The binder covered a surface built from a loop at the target's N-terminal end, a helical stretch with both hydrophobic and acidic side chains, and a loop near the C-terminus. The target was a Listeria transposase, possibly just one domain of it, and the binder was a nanobody, numbered here sequentially along its chain.

Target sequence: MDIVTNKIVVEKYNFETILEENGQIENKIELEVHEVEPIGGNEELMAKGKFFKITIPFVLALEKFRVDGRISRIVQVKDYFGQFSELAIPDVEGLSNPLIDYIKRLTYDVTEIAFDEPGISLDFNANHKS

Starting nanobody: EVQLLESGGGLVQAGDSLRLSCAASGRTIVLLEVGWFRQAPGKEREFVAAIRLILGQTYYADSVKGRFTISRDNAKNTVYLQMNSLKPEDTAIYYCAANSYIFLNPDFPPEQFQYWGQGTQVTVSS

Folding the sequences together gives this model.
């Protein structure tokens, strides 16, 4: 499936140091999708496939810090005019994984600076061993 | 709306294998997390396995780890539970459950799942 993507936009990234023990933790990643039109409503571009805005809101509260934010991108799926929910799982994964990667990269860099030590690598795979 | 349909249950002998399938149908919602639960007579519904579809992570209850494998069919939007080395203790109704969100809670309480199938019976005779 041919996909044309625009830049990934970090709409919000908020980092807070946790100075006291957390009482309430919500560690959540979502996928929001909206069908959108290119700027100016260009009919020639719209005829080549649907445009979607894909957004990942996230909240991650860990031992020493909390991060939350929203990361998004606009994609065009060439010659596709159906619903986003009808795309095959690998296509959805390919569209969303780069945004998740930005969460990991930002968190590594920010924690490296904030704590003056090697950054913290978010490892969502750690839940596989439980 | 979203509908989950389990299949593949049946009666088998201890040591046998079965593969359960969970087929999701729905028009507008992207499912991000799919799990299997089971309920034996007289017991509470318990977590068996889960897969996070866009992260690819899999999770297993200790009682099935090493024997059961959860997987997905990329082309059919179907999730499978391969159950090997079945024991009489695995006898239960198996339920497919799903979310349109990913919760990073390692417990997988049934209360956090939005959608449920009707269940399929698995019976393991000794």
């Amino acid at each position: 499936m041919d996909i044309v993507t625009n830049k990934i936009v970090v709409e919000k990234y908020n980092f807070e140091t946790i100075l006291e023990e957390n009482g309430q933790i919500e560690n959540k990643i979502e996928l929001e999708v909206h069908e959108v039109e290119p700027i100016g409503g260009n009919e020639e571009l719209m005829a080549k496939g649907k445009f979607f805005k894909i957004t990942i809101p996230f909240v991650l509260a860990l031992e020493k810090f909390r991060v939350d934010g929203r990361i998004s991108r606009i994609v065009q799926v060439k010659d596709y005019f159906g619903q986003f929910s009808e795309l095959a799982i690998p296509d959805v994964e390919g569209l969303s994984n780069p945004l998740i990667d930005y969460i990991k990269r930002l968190t590594y860099d920010v924690t490296e600076i904030a704590f003056d030590e090697p950054g913290i690598s978010l490892d969502f795979n750690a839940n596989h061993k439980s | 709306e979203v509908q989950l349909l389990e299949s593949g249950g049946g009666l088998v002998q201890a040591g046998d294998s079965l593969r359960l399938s969970c087929a999701a149908s729905g028009r507008t919602i992207v499912l991000l997390e799919v799990g299997w639960f089971r309920q034996a007579p007289g017991k509470e519904r318990e977590f068996v396995a889960a897969i996070r579809l866009i992260l690819g992570q899999t999770y297993y209850a200790d009682s099935v780890k090493g024997r059961f494998t959860i997987s997905r069919d990329n082309a059919k939007n179907t999730v499978y539970l391969q159950m090997n080395s079945l024991k009489p203790e695995d006898t239960a109704i198996y339920y497919c459950a799903a979310n349109s969100y990913i919760f990073l809670n390692p417990d997988f309480p049934p209360e956090q799942f939005q959608y449920w199938g009707q269940g399929t019976q698995v019976t393991v005779s000794s």

All structures and changes in binding described here were computed from modelled interfaces, and none was measured. Each mutant was made from the incumbent, the best design up to that point, and compared with it. Mutations always refer to the nanobody.

The first mutant was L53R+I54T+Q57T, all in CDR2. L53 had rested against target I89, I54 had grazed the helix from V92 to I100, and Q57 had hydrogen-bonded to the backbone of target F124 while contacting N125. The mutant ranked lower, and its placement was uncertain. Putting a charge beside I89 or shrinking a hydrophobic side chain near the helix could each have contributed.

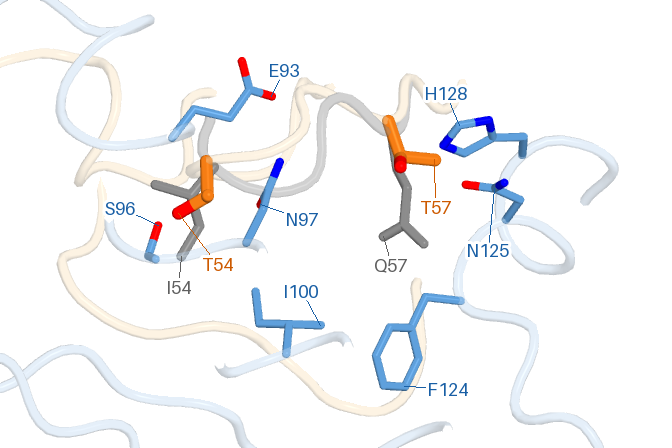
I54T and Q57T are overlaid on the incumbent's pose near target E93, I100, F124 and N125, with old side chains gray, new ones orange and target residues blue. Only one of the repeated predictions is pictured each time, with dashes for its possible hydrogen bonds; some don't hold up in repeat predictions, and the text doesn't count them.

I54S altered only the isoleucine that skimmed the target helix. It was expected to hurt binding, and no reliable pose emerged. Even a light contact apparently mattered here, perhaps because a small polar serine could not cover target V92 and I100.

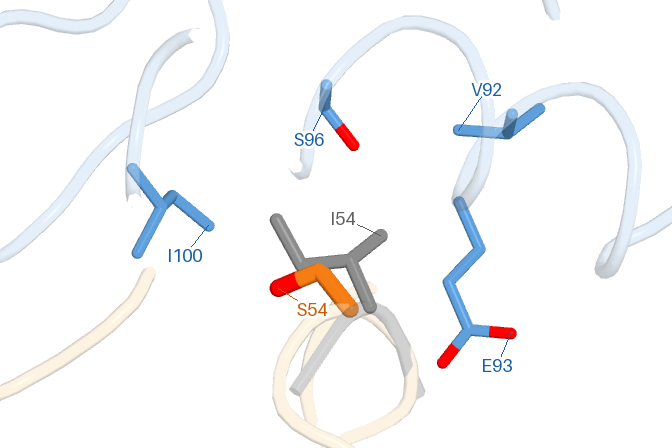
I54S is superimposed on the incumbent's pose beside target V92, E93, S96 and I100.

Q57T, taken alone, replaced the glutamine that reached target F124 and N125. The ranking hardly moved, and the incumbent stayed. Threonine kept the contact with N125 but lost the hydrogen bond, which therefore seemed dispensable.

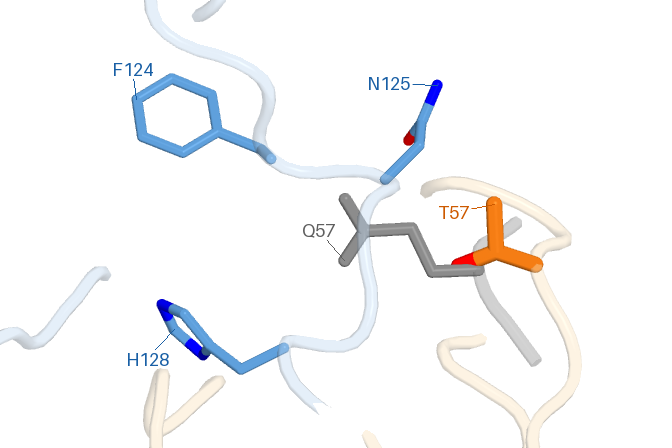
Q57T is shown with target F124, N125 and H128.

In T28S+L53F+L55R, the CDR1 threonine had brushed target S85, L53 had leaned on target I89, and L55 had lain at the edge of target E93, I100 and F124. This combination ranked lower and could not be placed with confidence. Arginine may have been ill suited to the nonpolar I100 and F124, although its effect was not isolated.

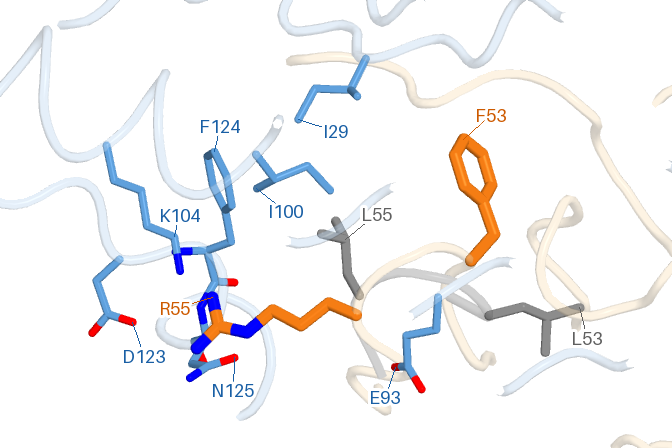
L55R and L53F are laid onto the incumbent's pose, with target I29, E93, I100 and F124.

V30K+Y101R changed a CDR1 valine nestled against target L31, F84 and S85, and a CDR3 tyrosine lying on target K28 and E30. The pair was expected to hurt, leaving the binding mode unresolved. Lysine would have brought charge into a hydrophobic patch, and arginine might have repelled target K28.

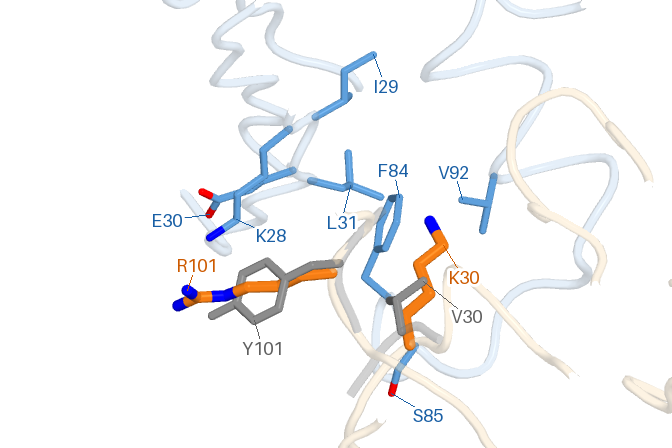
V30K and Y101R appear on the incumbent's pose among target K28, E30, L31 and F84.

Next came L32I+I54P+L104D. Binder L32 had contacted target L31, and I54 had skirted the helix. L104 in CDR3 had made a backbone-to-backbone hydrogen bond with target N27 and packed against N27 and L60. The mutant ranked lower, with no dependable pose. Aspartate was a poor chemical match for L60, and proline could have distorted CDR2.

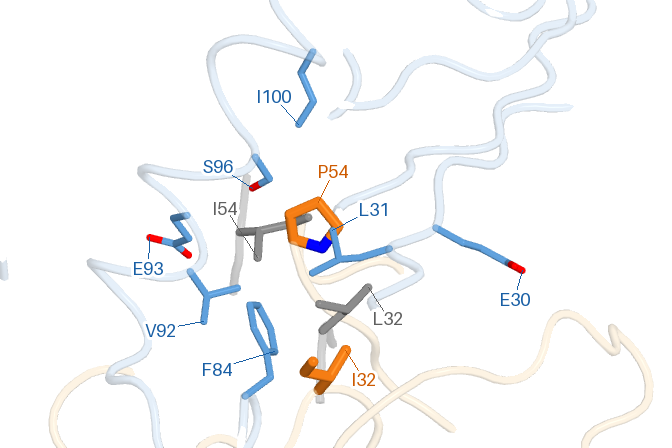
I54P and L32I are shown with target L31, F84, V92 and E93.

L32F+T58K combined a change at the leucine touching target L31 with one at a CDR2 threonine on the fringe of target N127 and H128. A lower rank followed, along with an uncertain placement. The ring may have been too bulky, but the lysine could not be ruled out as the cause.

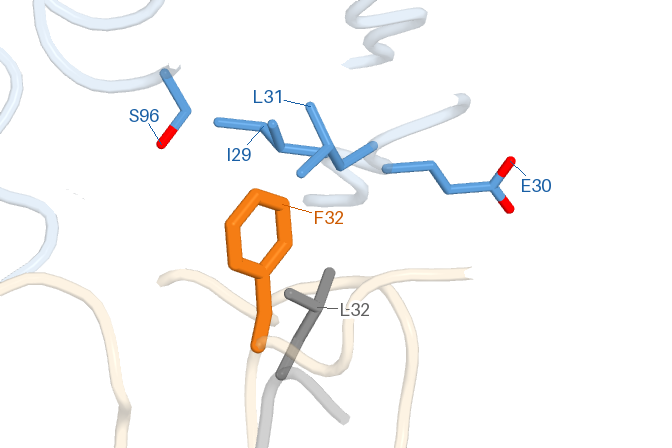
L32F is drawn near target I29, E30 and L31.

I29V trimmed a methyl group from a CDR1 residue that only brushed target S85. This was expected to help, and the mutant became the incumbent. Valine touched S85 just as lightly, so the contacts did not explain the gain.

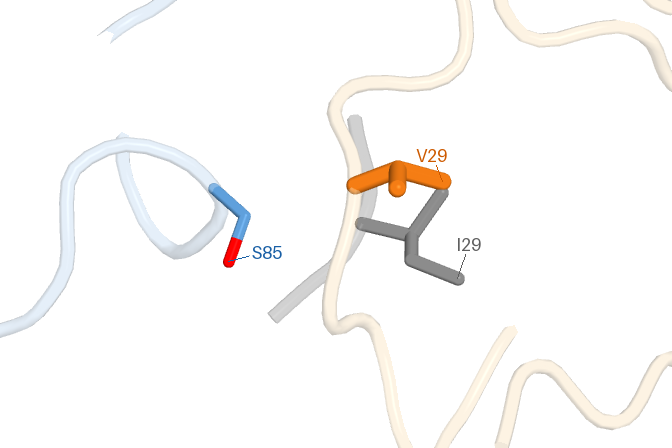
I29V is shown beside target S85.

N105T replaced a CDR3 asparagine in glancing contact with target E26, N27 and N127. It ranked below the incumbent and yielded no trustworthy pose. Those faint contacts offered no clear reason.

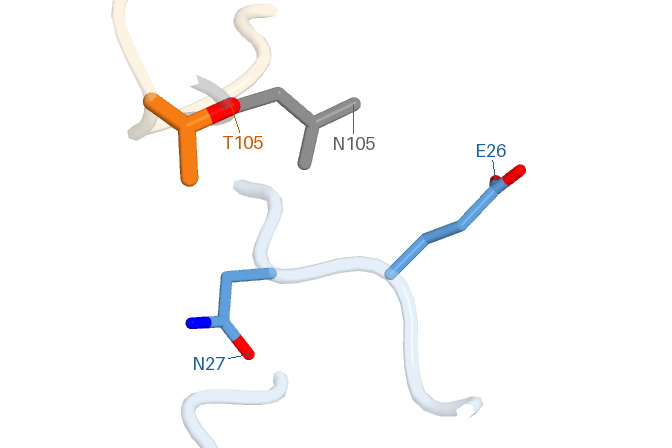
N105T is shown next to target E26 and N27.

L53F+F103L+P106E spanned CDR2 and CDR3. L53 had sat on target I89, F103 had lain across target E26 and K28, and the backbone of P106 had hydrogen-bonded to target H128. The mutant ranked higher, and all three mutations were carried forward. F53 and L103 kept their predecessors' partners, while E106 contacted and hydrogen-bonded to target N127.

Other residues shifted too. Binder I54 exchanged a backbone hydrogen bond to target N97 for one to E93, and moved its packing from V92 to S96. Binder L55 gained target I29, and Y101 lost target E30. The benefit may have come from this resettling, and no single mutation could be credited. L53F had also appeared in a lower-ranking combination, so it was tolerated in at least some company.

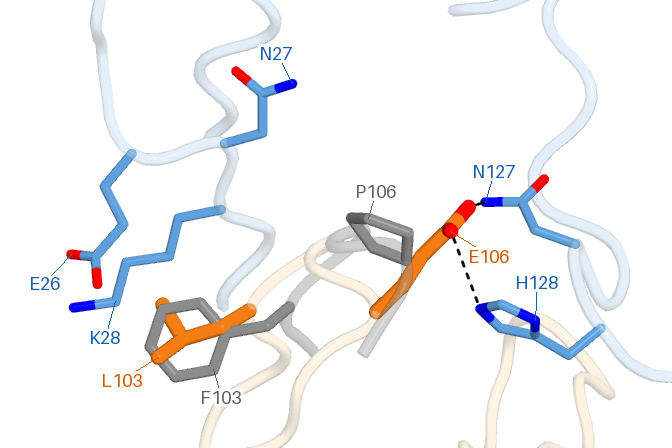
F103L and P106E are shown with target E26, K28, N127 and H128.

T28N+L31R+L103P changed two CDR1 residues that grazed target S85 and I89, respectively, and the leucine resting on target E26 and K28. It ranked far lower, with no convincing pose. Proline might have bent the backbone between binder I102 and L104, which both paired with the target's main chain, and arginine might have sat badly near I89.

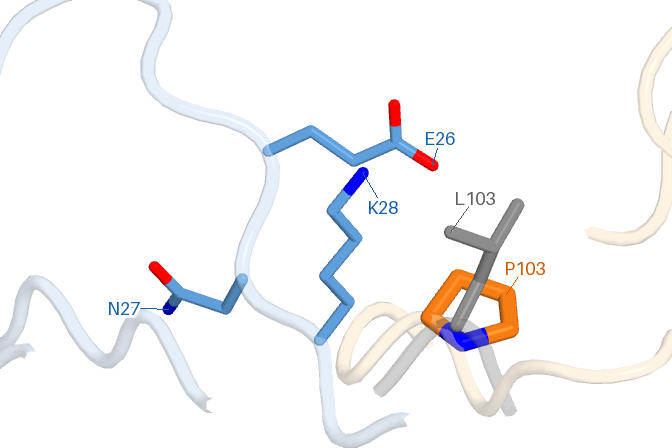
L103P is drawn beside target E26, N27 and K28.

V30Y enlarged the valine tucked against target L31, F84 and S85. The change was expected to hurt. Tyrosine kept S85 but reached toward I89 and V92 in place of L31 and F84. Binder I54 lost its packing on target E93, L55 lost target I29, and framework N77 lost a hydrogen bond to the backbone of target I89. The ring was probably too large for the valine's niche and displaced its neighbors.

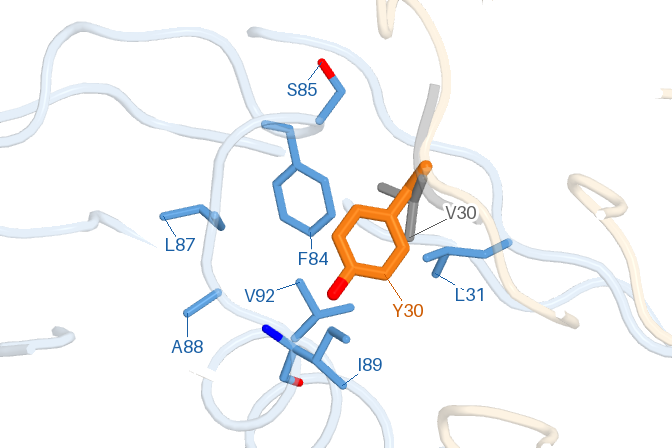
V30Y is shown among target L31, F84, S85, I89 and V92.

In V29I+F53Y+L104R, V29 had brushed target S85 and F53 had covered target I89. L104 had paired its backbone with target N27 and packed against N27, I29 and F124. The mutant fell far down the ranking, and its pose was undetermined. It undid a favorable mutation, added a hydroxyl near I89 and put a charge in a largely nonpolar site, any of which could have been costly.

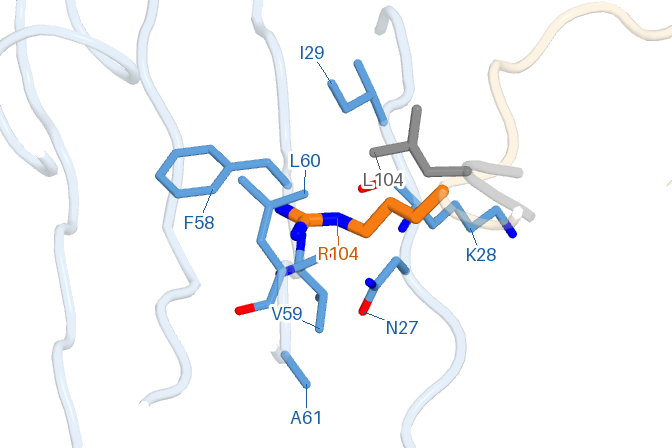
L104R is overlaid on the incumbent's pose near target N27, I29 and L60.

I54L+N105T paired two positions already tested singly. I54 had packed on target E93 and S96, with a backbone hydrogen bond to E93, while N105 by now had no stable contact. The pair ranked higher and became the incumbent. L54 kept both interactions with E93 but not the S96 packing, T105 made no lasting contact, and binder E106 lost its hold on target N127. The contacts did not account for the gain. Since N105T alone had ranked lower earlier, either its effect depended on context or the leucine outweighed it.

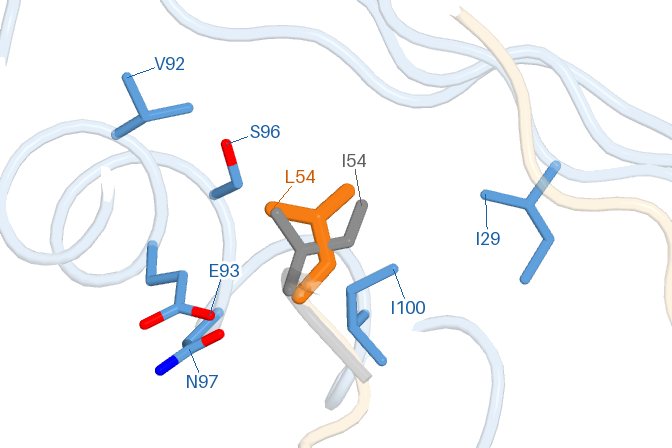
I54L is shown against target V92, E93, S96 and I100.

P109R+Q112D+Q114E lay in the later part of CDR3, where Q112 had brushed target E26 and the other two had no persistent contact. It was expected to help, and all three mutations were kept. R109 lightly touched target E26, D112 brought a like charge close to it, and E114 made no stable contact. Binder V30 gained packing on target V92. Attraction from R109 may have offset repulsion from D112, but the source of the gain was unclear.

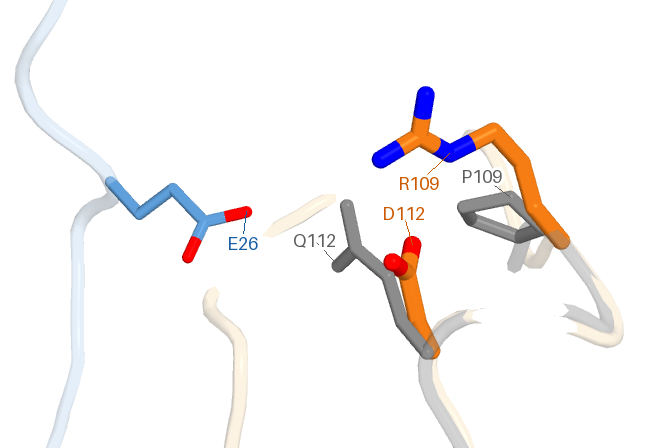
Q112D and P109R are shown near target E26.

This last mutant was the best overall. It ranked far higher than the start, had a confidently predicted interface, and carried I29V+L53F+I54L+F103L+N105T+P106E+P109R+Q112D+Q114E.

Final nanobody: EVQLLESGGGLVQAGDSLRLSCAASGRTVVLLEVGWFRQAPGKEREFVAAIRFLLGQTYYADSVKGRFTISRDNAKNTVYLQMNSLKPEDTAIYYCAANSYILLTEDFRPEDFEYWGQGTQVTVSS

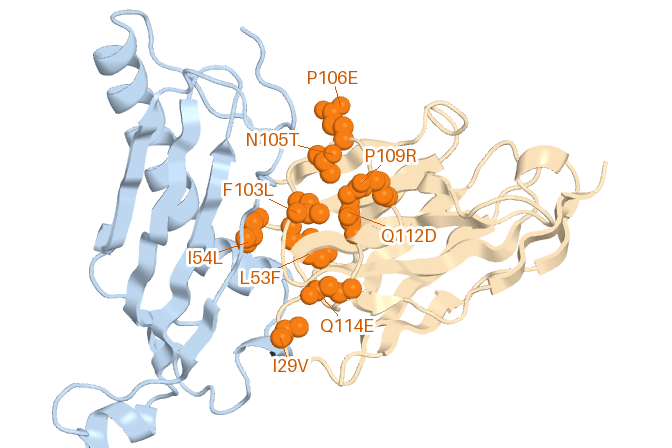
The final complex is shown with the target pale blue, the binder pale orange and the side chains that differ from the start as orange spheres.

Taken together, the predictions favored hydrophobic side chains of the right size, supported by backbone hydrogen bonds. At binder position 30, a compact valine suited target L31, F84 and V92, with L32 alongside. In CDR2, F53 covered target I89, leucine or isoleucine at 54 lay along the helix, and L55 met target I29, I100 and F124. In CDR3, I102 and L104 paired their backbones with target I29 and N27, while Y101 and L103 rested on K28. Framework R72 formed a salt bridge with target E93, and N74 and N77 met P90 and I89, though these positions were never varied.

The predictions disfavored a bulky ring at binder position 30 and a small polar residue at 54. Charges at 30, 53, 55 or 104 and prolines at 54 or 103 also looked best avoided, although they were tested only in combinations. New charges were accommodated at the rim, in the later part of CDR3.